The target is the bacterial ribonuclease VapC.

Target sequence: MVALPDLVLDTHACIFALVAPHRLGRRARAAMRRVEQGRETAWIPAVVLAEVALLRELRRIDIGHADVRDALEEIPSLRFLPLDLPQLDEFVAAGAIREAFDRLIIAAARSVGAKLVTRDARIQESGLVQTVWD

Starting nanobody, numbered sequentially rather than by an antibody scheme: QVQLQESGGGLVQAGGSLRLSCAASGRTEEIALVGWFRQAPGKEREFVAAVRWYSSRTYNADSVKGRFTISRDNAKNTVSLQMNSLKPEDTAVYYCAASELLLFRESLFDYWGQGTQVTVSS

Co-folded model of the target and the binder:
């Protein structure tokens, strides 16, 4: 039996999927449609929720923590990924990544064996995780 | 890009029932949510009900909860609103609306039909 593929969303992918889907890359948008249909699972790491809250406080985006929580409650194949020791083990192993949030997001994807939905070219080029965008 | 066409409006006596239908066409694969809004003369347009395009999750305004049921016909690209126990205050133009966004908010519907009149006589 082939298991459903797992995805992890970075912060921009999360925001775009919720409120600006035409800003997703072509393959990212197709992946999110499969998540809506229940064909794939997408994980939202704890650090992504933290970053959404920070961006809202800075008035950089119009959605906040409650909106992400609503989506998690309403879309079964969209799942919250709590920070845990396996992610911190992967965080330690990803020392080449300087930005803490990026490093935590990569670690989340690695800990669950997921592809990372991201437009960040440096992450895409790093080879540390499979990525989905265009 | 998405076009919506309502049907099924008309005149009905209080206590009666009516079924509205909304046919979606165009880039329907991009739809995440479809819903119904209504606007009575002299009042603001208000949310009635919505359904997720790919699931059974529904949303209902408190004023119609228990009386109106929204559903999707997966074979026909249509969404229906079954309206039971109609009251004169349900008299309004009913609009079908659609959103491409995963987040449900009443203010975030971008595509609109032309509307269909529902009149409930006492």
């Amino acid at each position: 039996m082939v298991a459903l593929p797992d995805l992890v969303l970075d912060t921009h992918a999360c925001i775009f999927a919720l409120v600006a889907p035409h800003r997703l890359g072509r393959r990212a948008r197709a992946a999110m449609r499969r998540v809506e249909q229940g064909r794939e699972t997408a994980w939202i790491p704890a650090v992504v929720l933290a970053e959404v809250a920070l961006l809202r406080e800075l008035r950089r985006i119009d959605i906040g923590h409650a909106d992400v929580r609503d989506a998690l409650e309403e879309i079964p194949s969209l799942r919250f990924l709590p920070l845990d020791l396996p992610q911190l083990d992967e965080f330690v192993a990803a020392g080449a990544i300087r930005e803490a949030f990026d490093r935590l997001i990569i670690a989340a994807a690695r800990s669950v064996g997921a592809k990372l939905v991201t437009r960040d070219a440096r992450i895409q080029e790093s080879g540390l995780v499979q990525t989905v965008w265009d | 890009q998405v076009q919506l066409q309502e049907s099924g409006g008309g005149l009905v006596q209080a206590g009666g029932s009516l079924r509205l239908s909304c046919a979606a066409s165009g880039r329907t694969e991009e739809i995440a949510l479809v819903g119904w809004f209504r606007q009575a003369p002299g009042k603001e347009r208000e949310f009635v009900a919505a359904v997720r395009w790919y699931s059974s999750r529904t949303y209902n305004a408190d004023s119609v909860k228990g009386r109106f049921t929204i559903s999707r016909d997966n074979a026909k690209n249509t969404v229906s609103l079954q309206m039971n126990s109609l009251k004169p205050e349900d008299t309004a133009v009913y609009y079908c609306a659609a959103s491409e966004l995963l987040l449900f908010r009443e203010s975030l519907f971008d595509y609109w039909g032309q509307g269909t009149q529902v009149t409930v006589s006492s």

Every structure and binding effect described here is computed, not measured.

The first step is E30→D in the binder's CDR1, where the glutamate forms a salt bridge with target R29. Its predicted effect on binding, judged against the starting design, is an improvement. The aspartate pairs with target R33 as well as R29, so the shorter side chain probably holds its charge in a better place between these arginines. This variant becomes the reference, the best design so far, on which the next replacement is made.

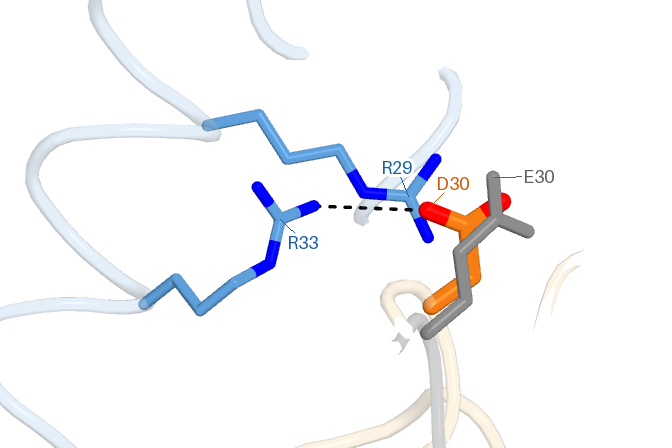
E30→D beside target R29 and R33, with the old side chain in gray, the new one in orange and target residues in blue. Here and below, any dashes link polar atoms that lie close in one sampled model; some don't hold up in repeat predictions, and the text doesn't count them.

Next comes Y59→A in CDR2. The tyrosine hydrogen-bonds to target E74 and rests against it. The variant's predicted affinity decreases sharply. Alanine makes no lasting contact, and a salt bridge between binder R105 and target D70 also disappears. A methyl group presumably cannot stand in for either the ring or its hydroxyl.

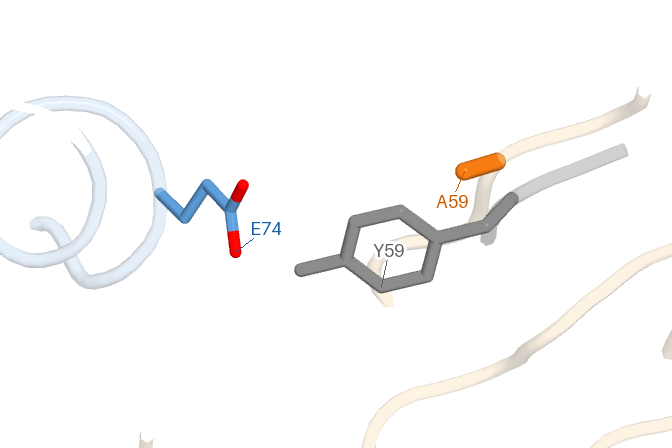
Y59→A, shown with target E74.

Y59→K replaces the same tyrosine, with its hydrogen bond and packing at target E74, by a flexible cation. In the prediction, this binder underperforms the reference. Lysine forms a salt bridge with E74, and binder R57 gains a hydrogen bond to the backbone of target E73, while binder R105 again loses target D70. The loss is smaller than with alanine, which suggests that a complementary charge recovers only part of what the tyrosine provides. Y59 stays.

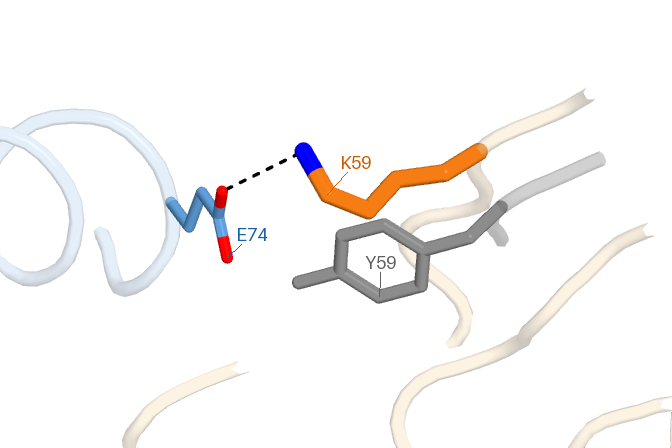
Y59→K, shown with target E74.

The step R52→F, also in CDR2, changes an arginine that pairs with target E74 and lies against target I75. Computed affinity falls far below that of the reference. The variant cannot be placed on the target with confidence, so its contacts are unknown. A likely cause is that phenylalanine, although suited to a nonpolar neighbour, has no charge to offer E74.

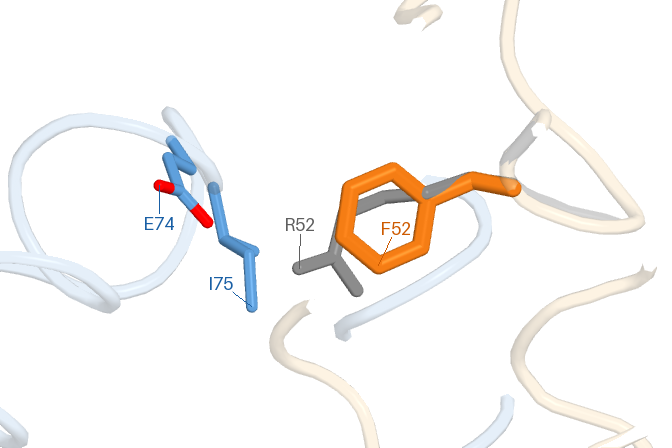
R52→F laid onto the earlier design's pose, with target E74 and I75.

In CDR1, E29→D shortens a residue that leans on target R33 and shares a backbone hydrogen bond with it. The replacement is predicted to give a binder about equivalent to the reference. The hydrogen bond survives and the packing goes, suggesting that this packing contributes little. The reference keeps E29.

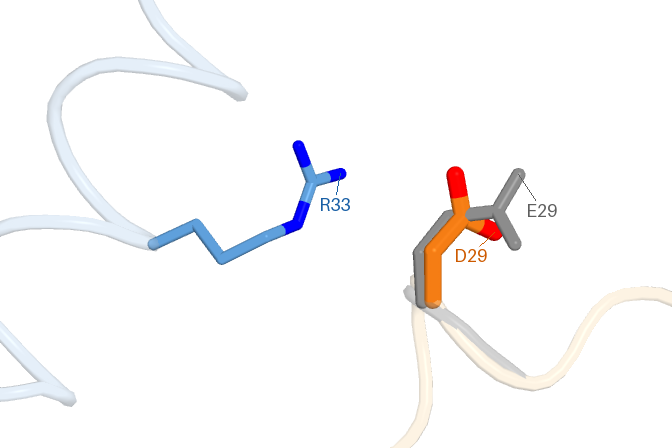
E29→D next to target R33.

L33→I alters a CDR1 leucine of the binder that has no persistent contact with the target. The modelled effect on binding is an improvement. Isoleucine makes no such contact either, so the interface contacts do not explain the gain. Its branching close to the backbone may help support the binding loops, but that is conjecture. The reference now carries E30→D/L33→I.

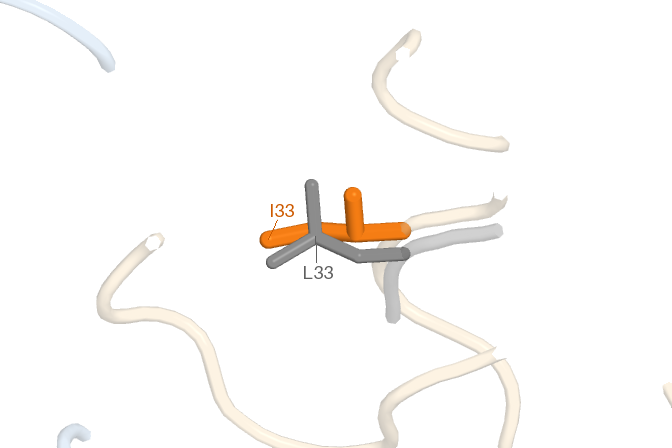
L33→I in the binder, with no target residue near enough to draw.

F104→H concerns a CDR3 phenylalanine that only grazes target E74. Predicted affinity decreases greatly, and no reliable bound arrangement emerges. So faint a contact hardly accounts for this. One possibility is that the nonpolar ring braces CDR3 from within, a job that the smaller, more polar histidine does poorly.

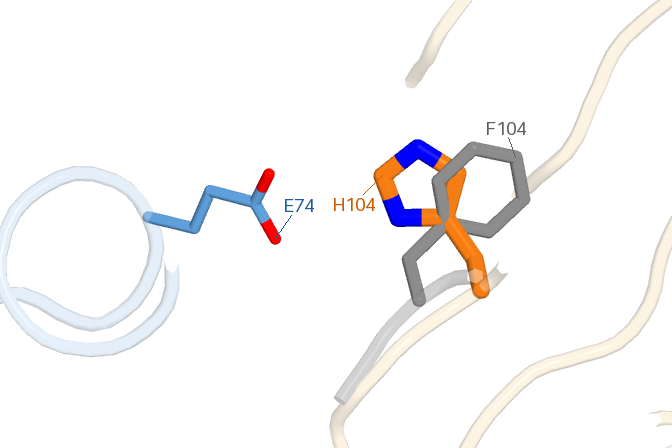
F104→H near target E74.

D110→G removes a CDR3 side chain that does not consistently reach the target. The resulting binder is expected to perform like the reference. Glycine is also out of contact, and apparently neither the lost charge nor the added flexibility matters much here. The replacement is not carried forward.

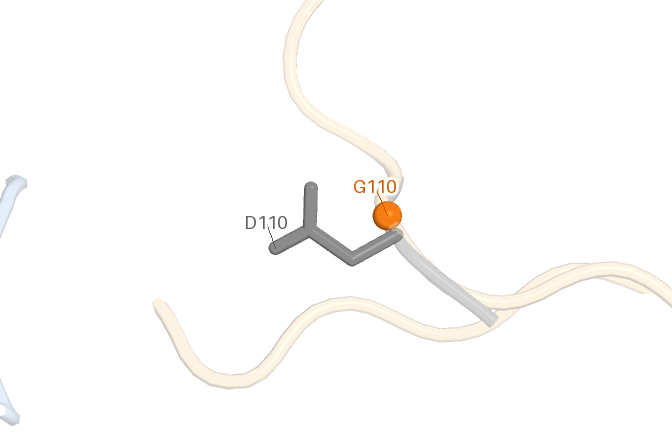
D110→G, with no target residue close enough to show.

A32→Q enlarges a CDR1 alanine that just brushes target E36. Relative to the reference, predicted affinity falls steeply. Glutamine now presses against E36, so more contact need not mean a better design. The site may have room only for a small residue, with a longer one disturbing the fit of the surrounding loops.

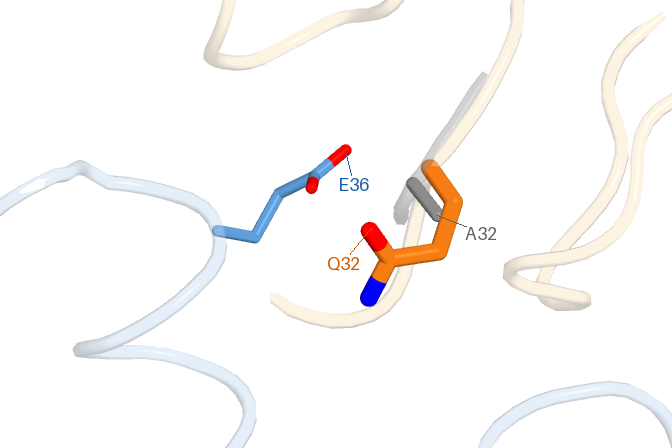
A32→Q beside target E36.

In CDR3, L101→A trims a leucine that sits against target V19 and P21. This makes the nanobody a better predicted binder than the reference. Alanine keeps the V19 contact and gives up P21. Elsewhere, binder R27 comes near the similarly charged target R33, and binder R105 loses its salt bridge with target D70. None of these changes obviously helps; perhaps the smaller side chain lets the loop settle more comfortably. The reference becomes E30→D/L33→I/L101→A.

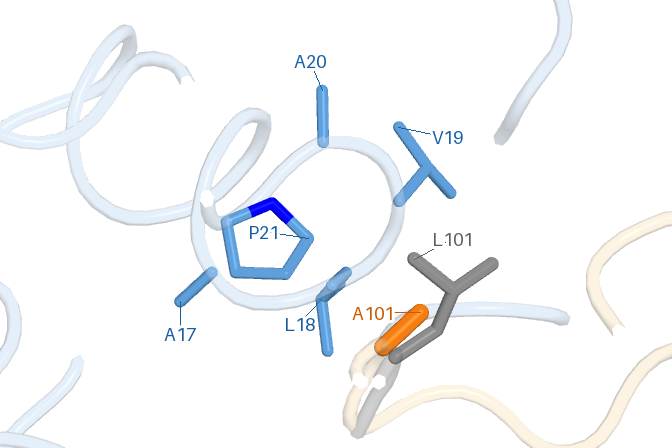
L101→A with target A17, L18, V19, A20 and P21.

The step L103→T changes a CDR3 leucine whose backbone hydrogen-bonds to that of target L18 and which nestles against target L18, V19 and D67. The computed effect on binding is a large reduction. Threonine keeps the backbone pairing and adds a hydrogen bond to the L18 backbone, and binder R105 gains one to the backbone of target D62. The leucine's packing is gone, however, and the new polar contacts seem unable to make up for it on this largely hydrophobic patch.

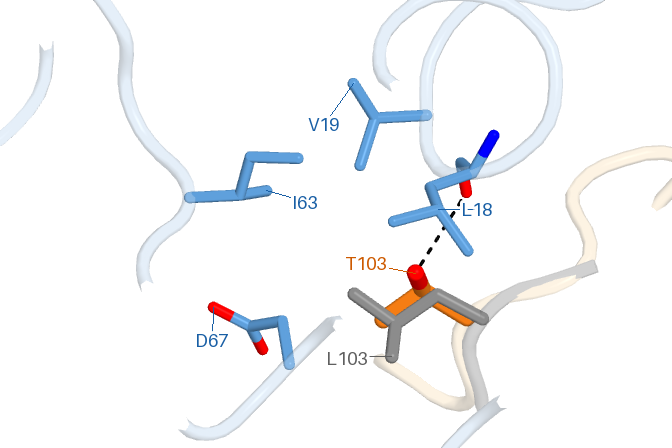
L103→T among target L18, V19, I63 and D67.

R105→K exchanges the CDR3 arginine that forms a salt bridge with target D67. The variant's predicted affinity is maintained. Lysine makes the same bridge. Meanwhile binder Y54 gains contact with target R33, binder R27 is no longer close to that arginine, and binder L103 loses contact with target V19. Either positive side chain appears to serve, and the reference retains R105.

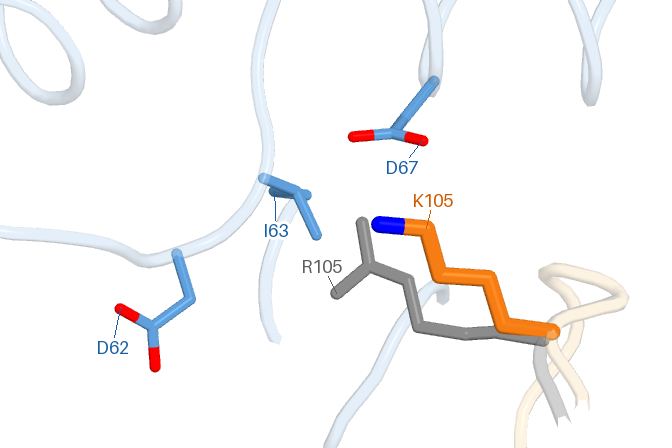
R105→K with target D62, I63 and D67.

R27→Q neutralizes a CDR1 arginine lying close to the positive charge of target R33. As modelled, the binder performs much like the reference. Glutamine has no stable target contact, so the like-charge encounter is gone, but it probably cost little, as is common for exposed, mobile side chains. R27 remains.

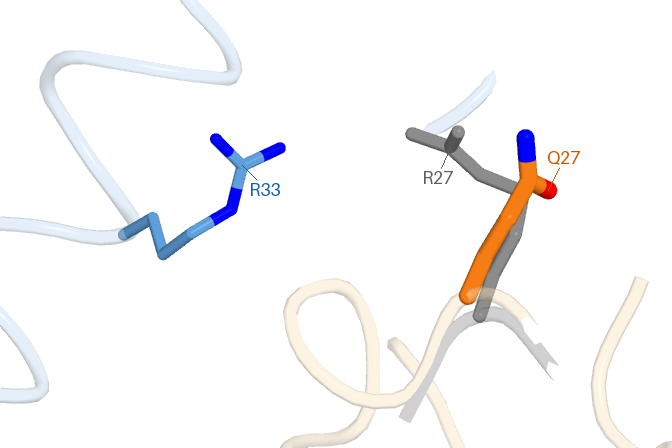
R27→Q near target R33.

E29→D is now made on the current reference, in which the glutamate simply rests against target R33. Predicted affinity stays level. Aspartate keeps that contact and adds a backbone hydrogen bond with R33. In both backgrounds, then, the length of this acidic side chain seems unimportant, and E29 is kept.

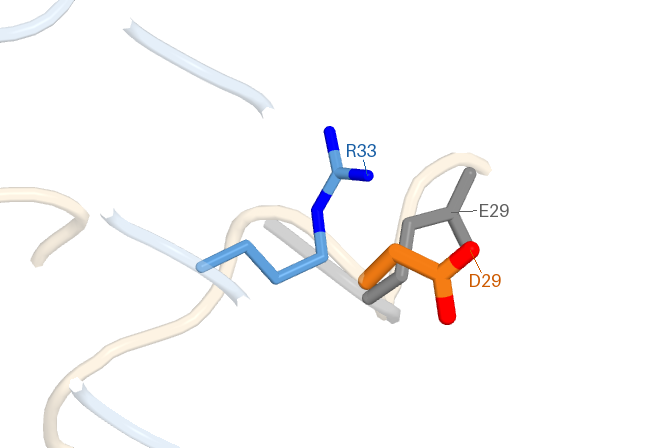
E29→D in the updated reference, with target R33.

L102→D changes a CDR3 leucine that lies against target A17, L18, E36 and I75, with its backbone hydrogen-bonded to those of A17 and L18. The replacement yields a far poorer predicted binder than the reference. No trustworthy placement on the target is found. A carboxylate here would plausibly have to shed water to enter a mostly nonpolar site, and it would also face the negative charge of E36.

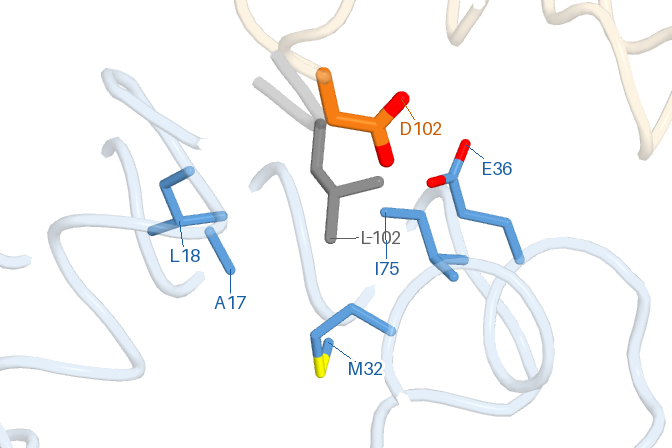
L102→D laid onto the earlier design's pose, with target A17, L18, M32, E36 and I75.

I31→K puts a charge in place of a CDR1 isoleucine that makes only glancing contact with target E36. The predicted effect on binding is a reduction. Lysine finds no steady partner, and binder D30 loses its salt bridge with target R33. Binder R27 now lies near target R29 instead of R33, and binder E100 gains contact with target P21. These shifts suggest that isoleucine helps position CDR1, and it is retained.

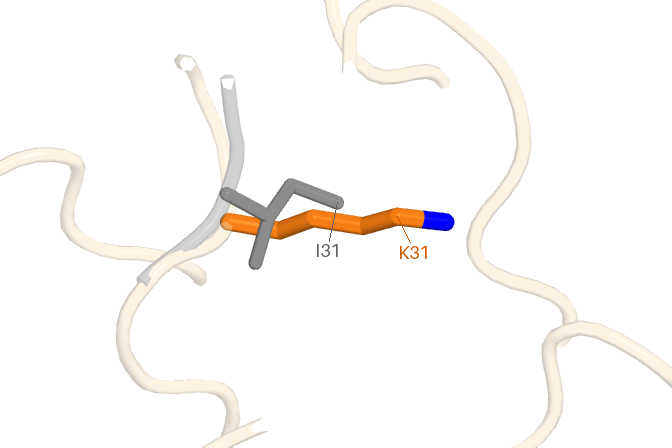
I31→K, with no target residue within drawing range.

The best design overall is E30→D/L33→I/L101→A. It is predicted to bind far better than the starting nanobody, and its interface is modelled with confidence.

Final sequence: QVQLQESGGGLVQAGGSLRLSCAASGRTEDIAIVGWFRQAPGKEREFVAAVRWYSSRTYNADSVKGRFTISRDNAKNTVSLQMNSLKPEDTAVYYCAASEALLFRESLFDYWGQGTQVTVSS

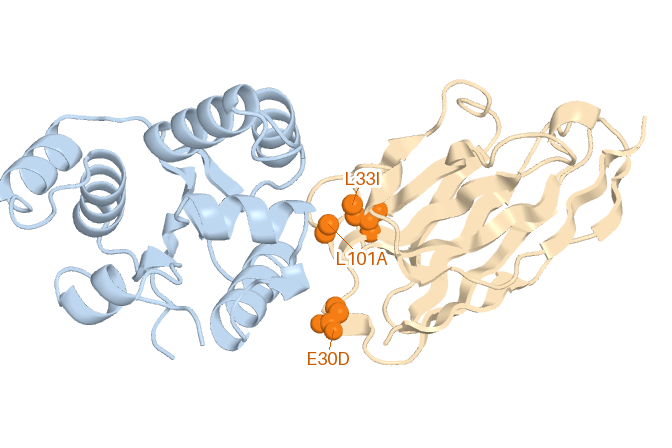
The whole final complex, with the target in pale blue, the binder in pale orange and the side chains of E30→D/L33→I/L101→A as orange spheres.

Against VapC, the predictions favor a hydrophobic CDR3 centre flanked by matched charges. Binder L102 and L103 pair with the target backbone around L18 and cover the nearby nonpolar surface, while binder A101 and L108 touch target V19. Alanine is preferred to leucine at binder position 101. Target E74 is best served by binder R52 and Y59 together, a cation and a hydrogen-bonding ring, and binder Y54 lies against target E36 and Q37. Target D67 accepts arginine or lysine at binder position 105. The basic patch of target R29 and R33 suits acidic partners: in the final model, binder D30 pairs with R33 and rests on R29, which in turn pairs with binder E100.

The predictions also favor binder I31, A32, I33 and F104, although these make little or no target contact, whereas binder positions 27, 29 and 110 tolerate the replacements tried. On the binder, they argue against polar or charged residues at 102 to 104, loss of the charge at 52 or the tyrosine at 59, added bulk at 32, and lysine at 31.